# Fitting an antibody to a loop-rich site on a Sulfolobaceae protein

A site built mostly from loops poses a mixed chemical problem. Backbone groups need hydrogen-bond partners if they are buried, hydrophobic side chains need cover, and charged residues need compatible neighbors. The target here, a conserved protein from Sulfolobaceae, presents all three to an antibody Fv.

Target sequence: MSAVTEDGLKPTIVLVSASELEEEVKKLSDKVNNLVTDSRAQNEELKTEINNIKSLISWLSIARSQGIWKAKTCKHSVNEKCNAWNISDPEKLGIPQEYVSEGENGSKKVLVGKFSEICITCPLYDPKGR

Starting antibody: VH: QVQLQESGPGLVKPSETLSLTCTVSGFSILFHAWHWVRQAPGKGLEWLGVIAGLGMYRYNTPFTSRLTISVDTSKNQFSLKLSSVTAADTAVYYCARQFSRPFGHWGQGTLVTVSS VL: EIVLTQSPDFQSVTPKEKVTITCRASQSVEYRLHWYQQKPDQSPKLLIKHASTLQSGIPSRFSGSGSGTDFTLTINSLEAEDAATYYCQQTYGPQYTFGQGTKLEIK

Backbone model:
Amino acid sequence: MSAVTEDGLKPTIVLVSASELEEEVKKLSDKVNNLVTDSRAQNEELKTEINNIKSLISWLSIARSQGIWKAKTCKHSVNEKCNAWNISDPEKLGIPQEYVSEGENGSKKVLVGKFSEICITCPLYDPKGR
Amino acid sequence: QVQLQESGPGLVKPSETLSLTCTVSGFSILFHAWHWVRQAPGKGLEWLGVIAGLGMYRYNTPFTSRLTISVDTSKNQFSLKLSSVTAADTAVYYCARQFSRPFGHWGQGTLVTVSS
Amino acid sequence: EIVLTQSPDFQSVTPKEKVTITCRASQSVEYRLHWYQQKPDQSPKLLIKHASTLQSGIPSRFSGSGSGTDFTLTINSLEAEDAATYYCQQTYGPQYTFGQGTKLEIK
């Protein structure tokens, strides 16, 4: 066993054997391969979850188009605001606060022109011009 | 078969809170609209308010300060609370289901008497 | 508030005769007017929806007509079982209202 230093002329017995170096390289290589494998597995799980969400959202796009149409054609939609409903908890309904306006006595109303999702299943839909 | 049944105390003291529950069977309370209507003895029908299963609501104007309608989706029930009652609140209380505007299904009604 | 005024308040009628009950709205409710029957100690029962559409299971002797502000419930051949109080209801506005009721009795 020998090692070469920058001085170059005096061999020094270095404690690191060729077999010790090979073992350290193999450990690092195995660690890198494990990290790559774990990262790929996580990415595939995330891709699967993203695709499941995309499929659900895509199915709902048809329903959302109905909500948009209802919000535009409903008798109760005045100046893009629903005058039929008050809401008690916008967060529970998934309604962003920017689409909530204050009504009388602290009641809250929905700007259905901008958040028509609440119209999709509305039991009080009432078309204009009947 | 959709059925609605009112329940709650039949006697309430003045100034207290009247509390009733409507239990719905045969249909999910998450859909359609659910109403409370009352009828004083010998008088006509009076609409109190409506709730949809996610907490959308509207109250008849004279009752906005005293009336709360709430929903319990886990029990498939909706409830009425009317605070500060007087003898004028003595009535038969009905719950009703609205689909396509009219009230097609009604509960049996429960008499609530406000008396000392 | 949309006020519904029924006429008459009370009517005593011979069986087999034609009965007409009117409901007048204080403003147009278009076709969003419904009729209910209530027998003593019973809950209301839907008869006619949207002014003129007969509810499933209701006898064909019942009919409804009208639009806007003036509506009529007709019973073409009164039966003894039709003795009841009849209410109109509007669902046009966000505040629902009922008429004061029309009581029918059998002579």

The prefixes H: and L: mark the antibody's heavy and light chains, while residues without a prefix, such as histidine H76 or leucine L93, belong to the target. Numbering is sequential along each chain and follows no antibody scheme. All structures, and all gains, losses and ties in binding, are computed estimates rather than measurements.

At the start, CDR-H2 lies along the target loop from N83 to S88, with H:V50, H:A52 and H:M56 gathered around W85. H:A33 and H:R101 meet a second stretch at P123 and D126, and the light chain reaches K75, D126 and R130. Each candidate makes one swap in the parent sequence, the best design so far, and is compared with it.

## H:H32N

Scoring H:H32N suggests unchanged binding to the target. This CDR-H1 histidine only grazes P123, and asparagine does the same, so the ring appears to contribute little. The parent sequence keeps histidine.

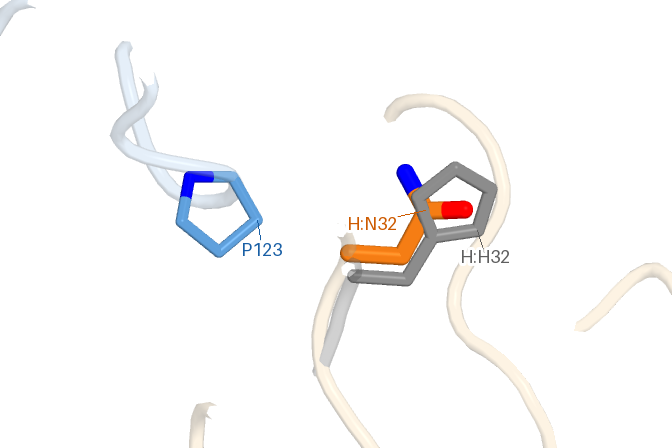
H:H32N beside P123, with the old side chain in gray, the new one in orange and the target in blue. Throughout, dashed lines are the polar contacts of just the one model drawn; the text follows the consensus of the predictions, so the two can differ.

## H:M56Y

Introducing H:M56Y is predicted to lower binding to the target. Methionine in CDR-H2 rests against W85 and I118. Tyrosine keeps both partners and adds I87 and L93, while H:R58 gains contact with A84.

These added contacts do not explain the decline. One possibility is that flexible methionine adapts to this hydrophobic patch better than a rigid ring with a polar tip. Methionine stays.

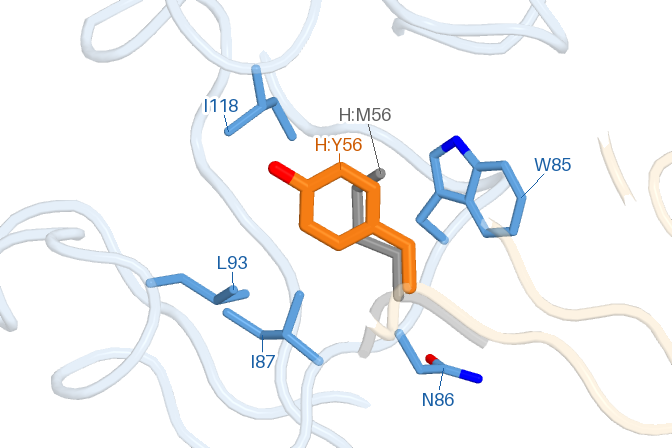
H:M56Y among target residues W85, N86, I87, L93 and I118.

## L:Y96N

Against the target, L:Y96N makes for an essentially unchanged binder in the prediction. The CDR-L3 tyrosine brushes L124, whereas asparagine finds no lasting partner. Elsewhere, H:Q98 gains a hydrogen bond to the P123 backbone, and L:R32 loses its packing against D126 and its bond to the P127 backbone. These shifts may offset one another, and the swap is not kept.

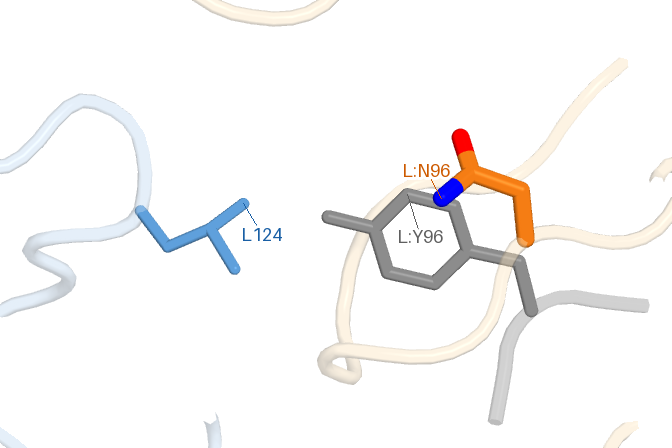
L:Y96N with target residue L124.

## H:R58N

H:R58N likely favors complex formation, by a large computed margin. The CDR-H2 arginine hydrogen-bonds to the N83 backbone but places its positive charge near K109. Asparagine bonds to the A84 backbone instead, and neighboring H:Y57 gains a further hydrogen bond from its backbone to N86.

A short, neutral amide plausibly relieves the repulsion and lets the two loops settle together, although this swap cannot separate the effects of charge and fit. H:R58N joins the parent sequence.

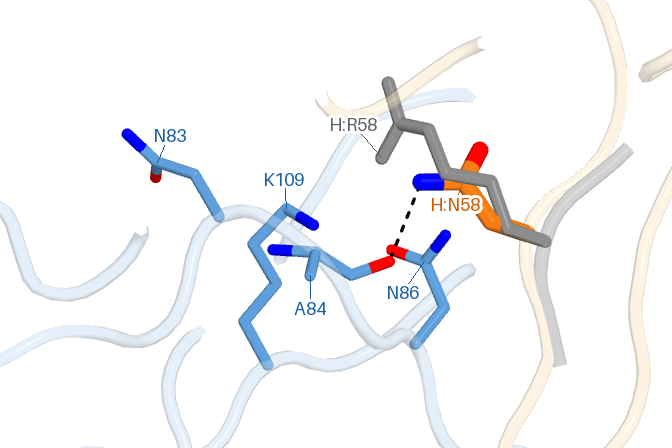
H:R58N with target residues N83, A84, N86 and K109.

## H:H32N, revisited

Scoring H:H32N in the new parent sequence again suggests unchanged binding. Either side chain merely skims P123, so the change in CDR-H2 seems to have given this position no new role. Histidine remains.

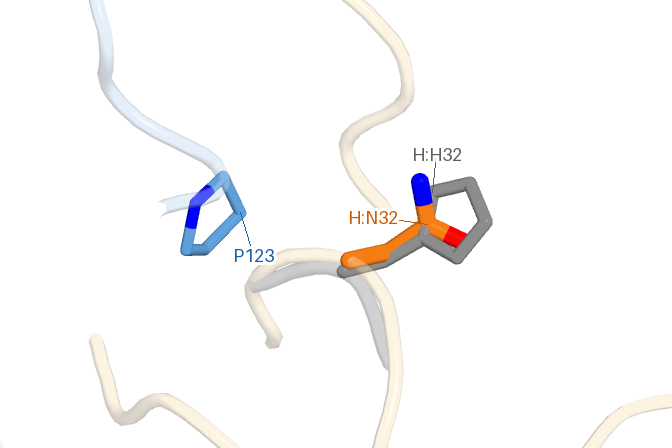
The repeated H:H32N swap beside target residue P123.

## H:A52S

Introducing H:A52S is expected to raise binding to the target. Alanine and serine both sit against W85, and the new hydroxyl shows no hydrogen bond to the target. Elsewhere, H:T64 loses a hydrogen bond to N105, and H:R101 loses one to the L124 backbone.

The contacts leave this gain unexplained. Serine adds polarity with little bulk and might help shape CDR-H2, but that is conjecture. H:A52S is carried forward alongside H:R58N.

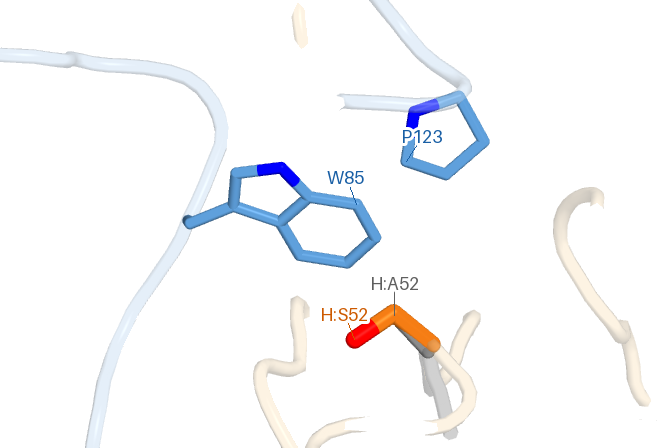
H:A52S with target residues W85 and P123.

## H:Y57F

Against the target, H:Y57F makes for a binder of about the same predicted strength. Phenylalanine preserves this CDR-H2 position's backbone hydrogen bonds to N86 and its packing against N86 and I87, and it also touches S88. The tyrosine hydroxyl therefore looks dispensable, but removing it brings no clear benefit, and tyrosine stays.

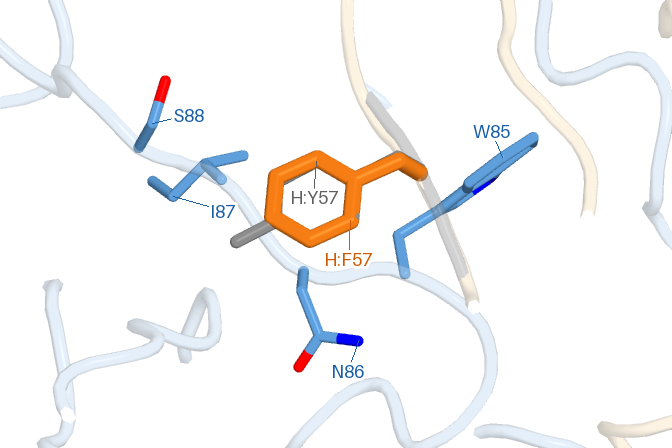
H:Y57F along target residues W85, N86, I87 and S88.

## H:R101L

H:R101L likely leaves complex formation unaffected, as modelled. The CDR-H3 arginine lies against D126 and forms a salt bridge with it. Leucine retains only the packing, while H:T64 regains its hydrogen bond to N105.

Salt bridges often yield little net energy because both charges must shed water to pair, which may be the case here. The parent sequence retains arginine.

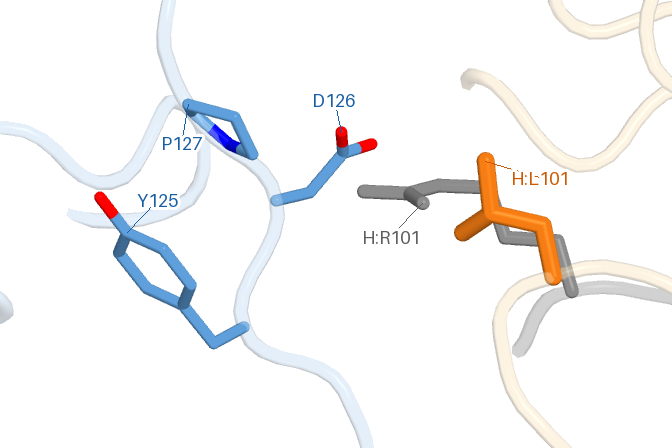
H:R101L with target residues Y125, D126 and P127.

## L:Y92T

Scoring L:Y92T suggests little change in binding. The CDR-L3 tyrosine leans on K75, while the smaller threonine only just reaches K75 and H76. H:R101 also trades its D126 salt bridge for a hydrogen bond to the L124 backbone. The ring's contact with lysine seems replaceable, but the swap is not adopted.

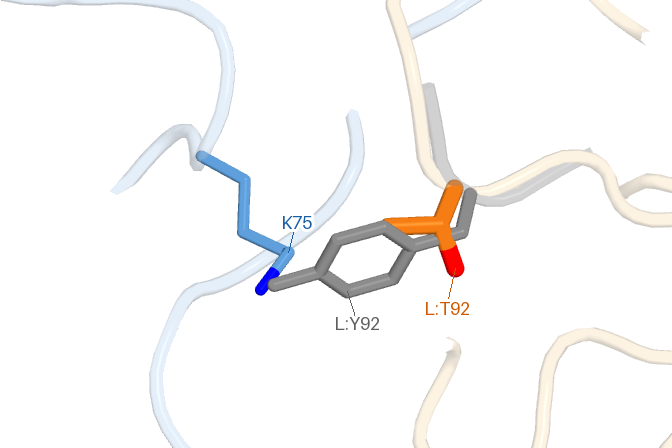
L:Y92T beside target residue K75.

## L:P94I

L:P94I is predicted to leave complex formation much as it is. Proline in CDR-L3 makes glancing contact with H76, N83 and A84, and isoleucine sits more fully against the latter two. Meanwhile, H:R101 gains the L124 backbone bond but stops packing against D126. The extra contact brings no evident net reward, so proline stays.

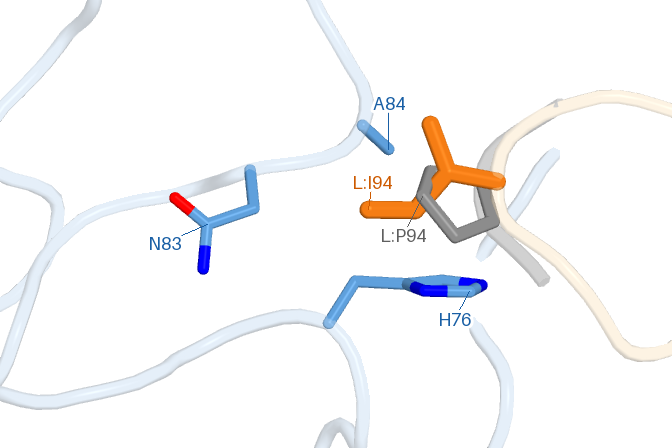
L:P94I with target residues H76, N83 and A84.

## H:L54I

Against the target, H:L54I is expected to make for an equivalent binder. Both isomers sit at the fringe of L93, a residue in a target helix. Moving the side-chain branch probably matters little at such a loosely engaged CDR-H2 position, and leucine is retained.

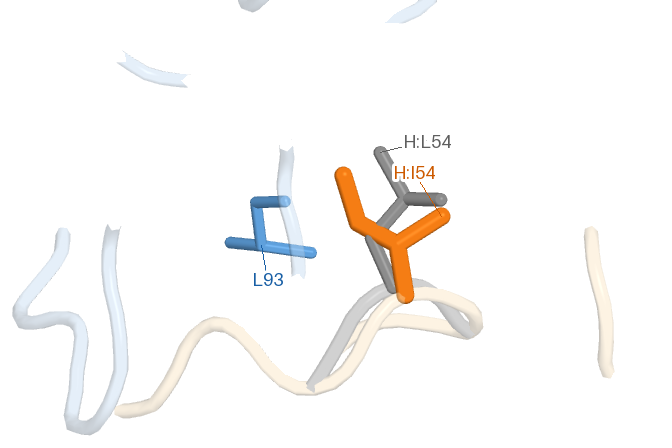
H:L54I near target residue L93.

## L:G93L

L:G93L likely leaves complex formation unaffected in the model. Despite its size, leucine makes only the faint contact with H76 that glycine does, although its CDR-L3 neighbor L:P94 now settles against H76 and A84. There appears to be room for bulk here but no advantage in it, so glycine stays.

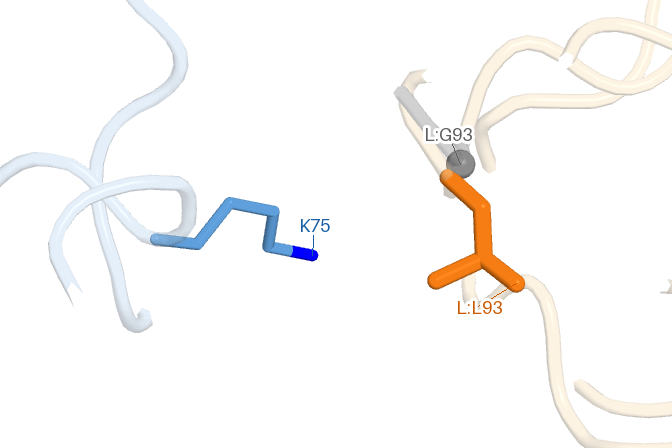
L:G93L shown with target residue K75.

## H:G55Y

Scoring H:G55Y suggests much poorer binding to the target. In the parent sequence, this CDR-H2 glycine scarcely meets N86. Tyrosine covers I87 and L93 and forms a backbone-to-backbone hydrogen bond with S88. Further contacts appear from H:T64 to N105 and from H:Q98 and H:R101 to L124.

However, H:A33 loses its packing against P123, H:M56 loses I118, and H:Y57 loses one of its hydrogen bonds to N86. Glycine may allow a turn or close approach that a large ring disrupts, so the new contacts could come at the expense of more useful ones. The swap is dropped.

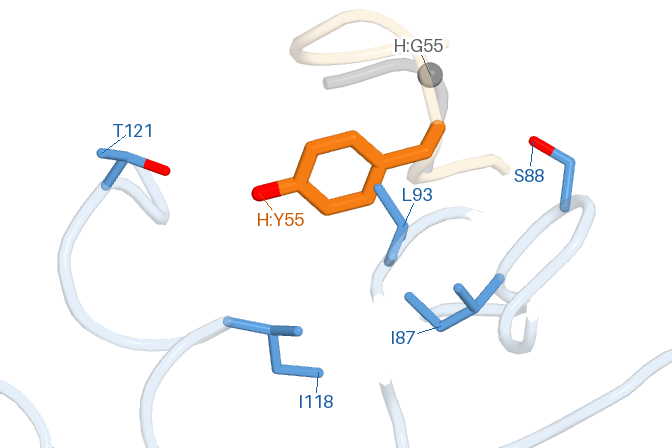
H:G55Y among target residues I87, S88, L93, I118 and T121.

## H:Y57N

Introducing H:Y57N is predicted to lower binding to the target. Asparagine keeps the backbone hydrogen bonds to N86 and adds a bond to S88, but gives up the ring's packing against N86 and I87. Since phenylalanine is tolerated here, that packing seems to be worth more than the added polar contact. Tyrosine remains.

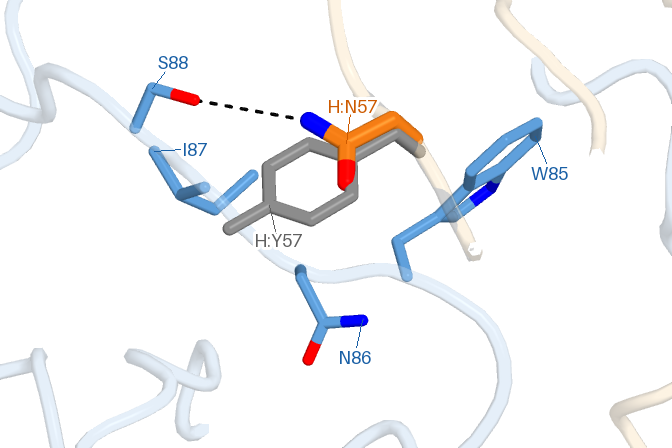
H:Y57N along target residues W85, N86, I87 and S88.

## The resulting design: H:A52S + H:R58N

The best design overall carries H:A52S + H:R58N. It is predicted to bind far better than the starting antibody, with H:R58N providing the larger step, and its interface is modelled with confidence.

Final antibody: VH: QVQLQESGPGLVKPSETLSLTCTVSGFSILFHAWHWVRQAPGKGLEWLGVISGLGMYNYNTPFTSRLTISVDTSKNQFSLKLSSVTAADTAVYYCARQFSRPFGHWGQGTLVTVSS VL: EIVLTQSPDFQSVTPKEKVTITCRASQSVEYRLHWYQQKPDQSPKLLIKHASTLQSGIPSRFSGSGSGTDFTLTINSLEAEDAATYYCQQTYGPQYTFGQGTKLEIK

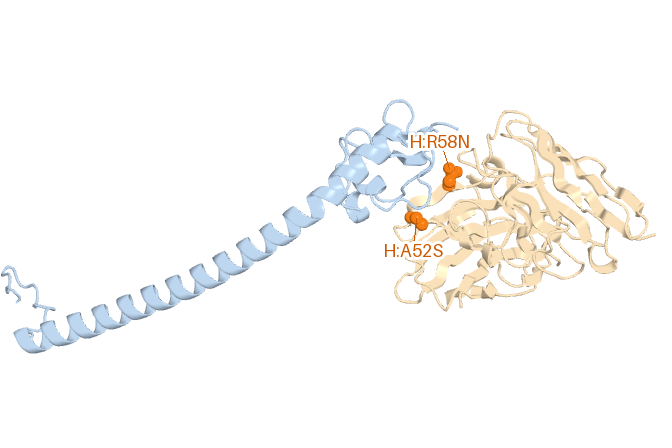
The whole final complex, with the target in pale blue, the antibody in pale orange and the side chains from H:A52S + H:R58N as orange spheres.

## What this target wants from a binder

The predictions favor a CDR-H2 that fits closely along the target loop around W85. They prefer neutral asparagine at H:58, bonded to the A84 backbone, and an aromatic ring at H:57, lying against N86 and I87 while its backbone pairs with N86. Around W85, the favored design has hydrophobic H:V50, small H:S52 and flexible H:M56, which also reaches I87 and I118.

H:A33 on P123, H:R101 and L:R32 on D126, and L:Y92 on K75 complete the interface. Of these, H:101 tolerates leucine and L:92 tolerates threonine. The other two, like H:V50, are untested.

The predictions argue against arginine at H:58 near K109, tyrosine in place of H:G55 or H:M56, and trading the H:57 ring for a small polar side chain. They are largely indifferent to the swaps tried in CDR-H1 and CDR-L3, and favor preserving the fit of CDR-H2 over simply adding contacts.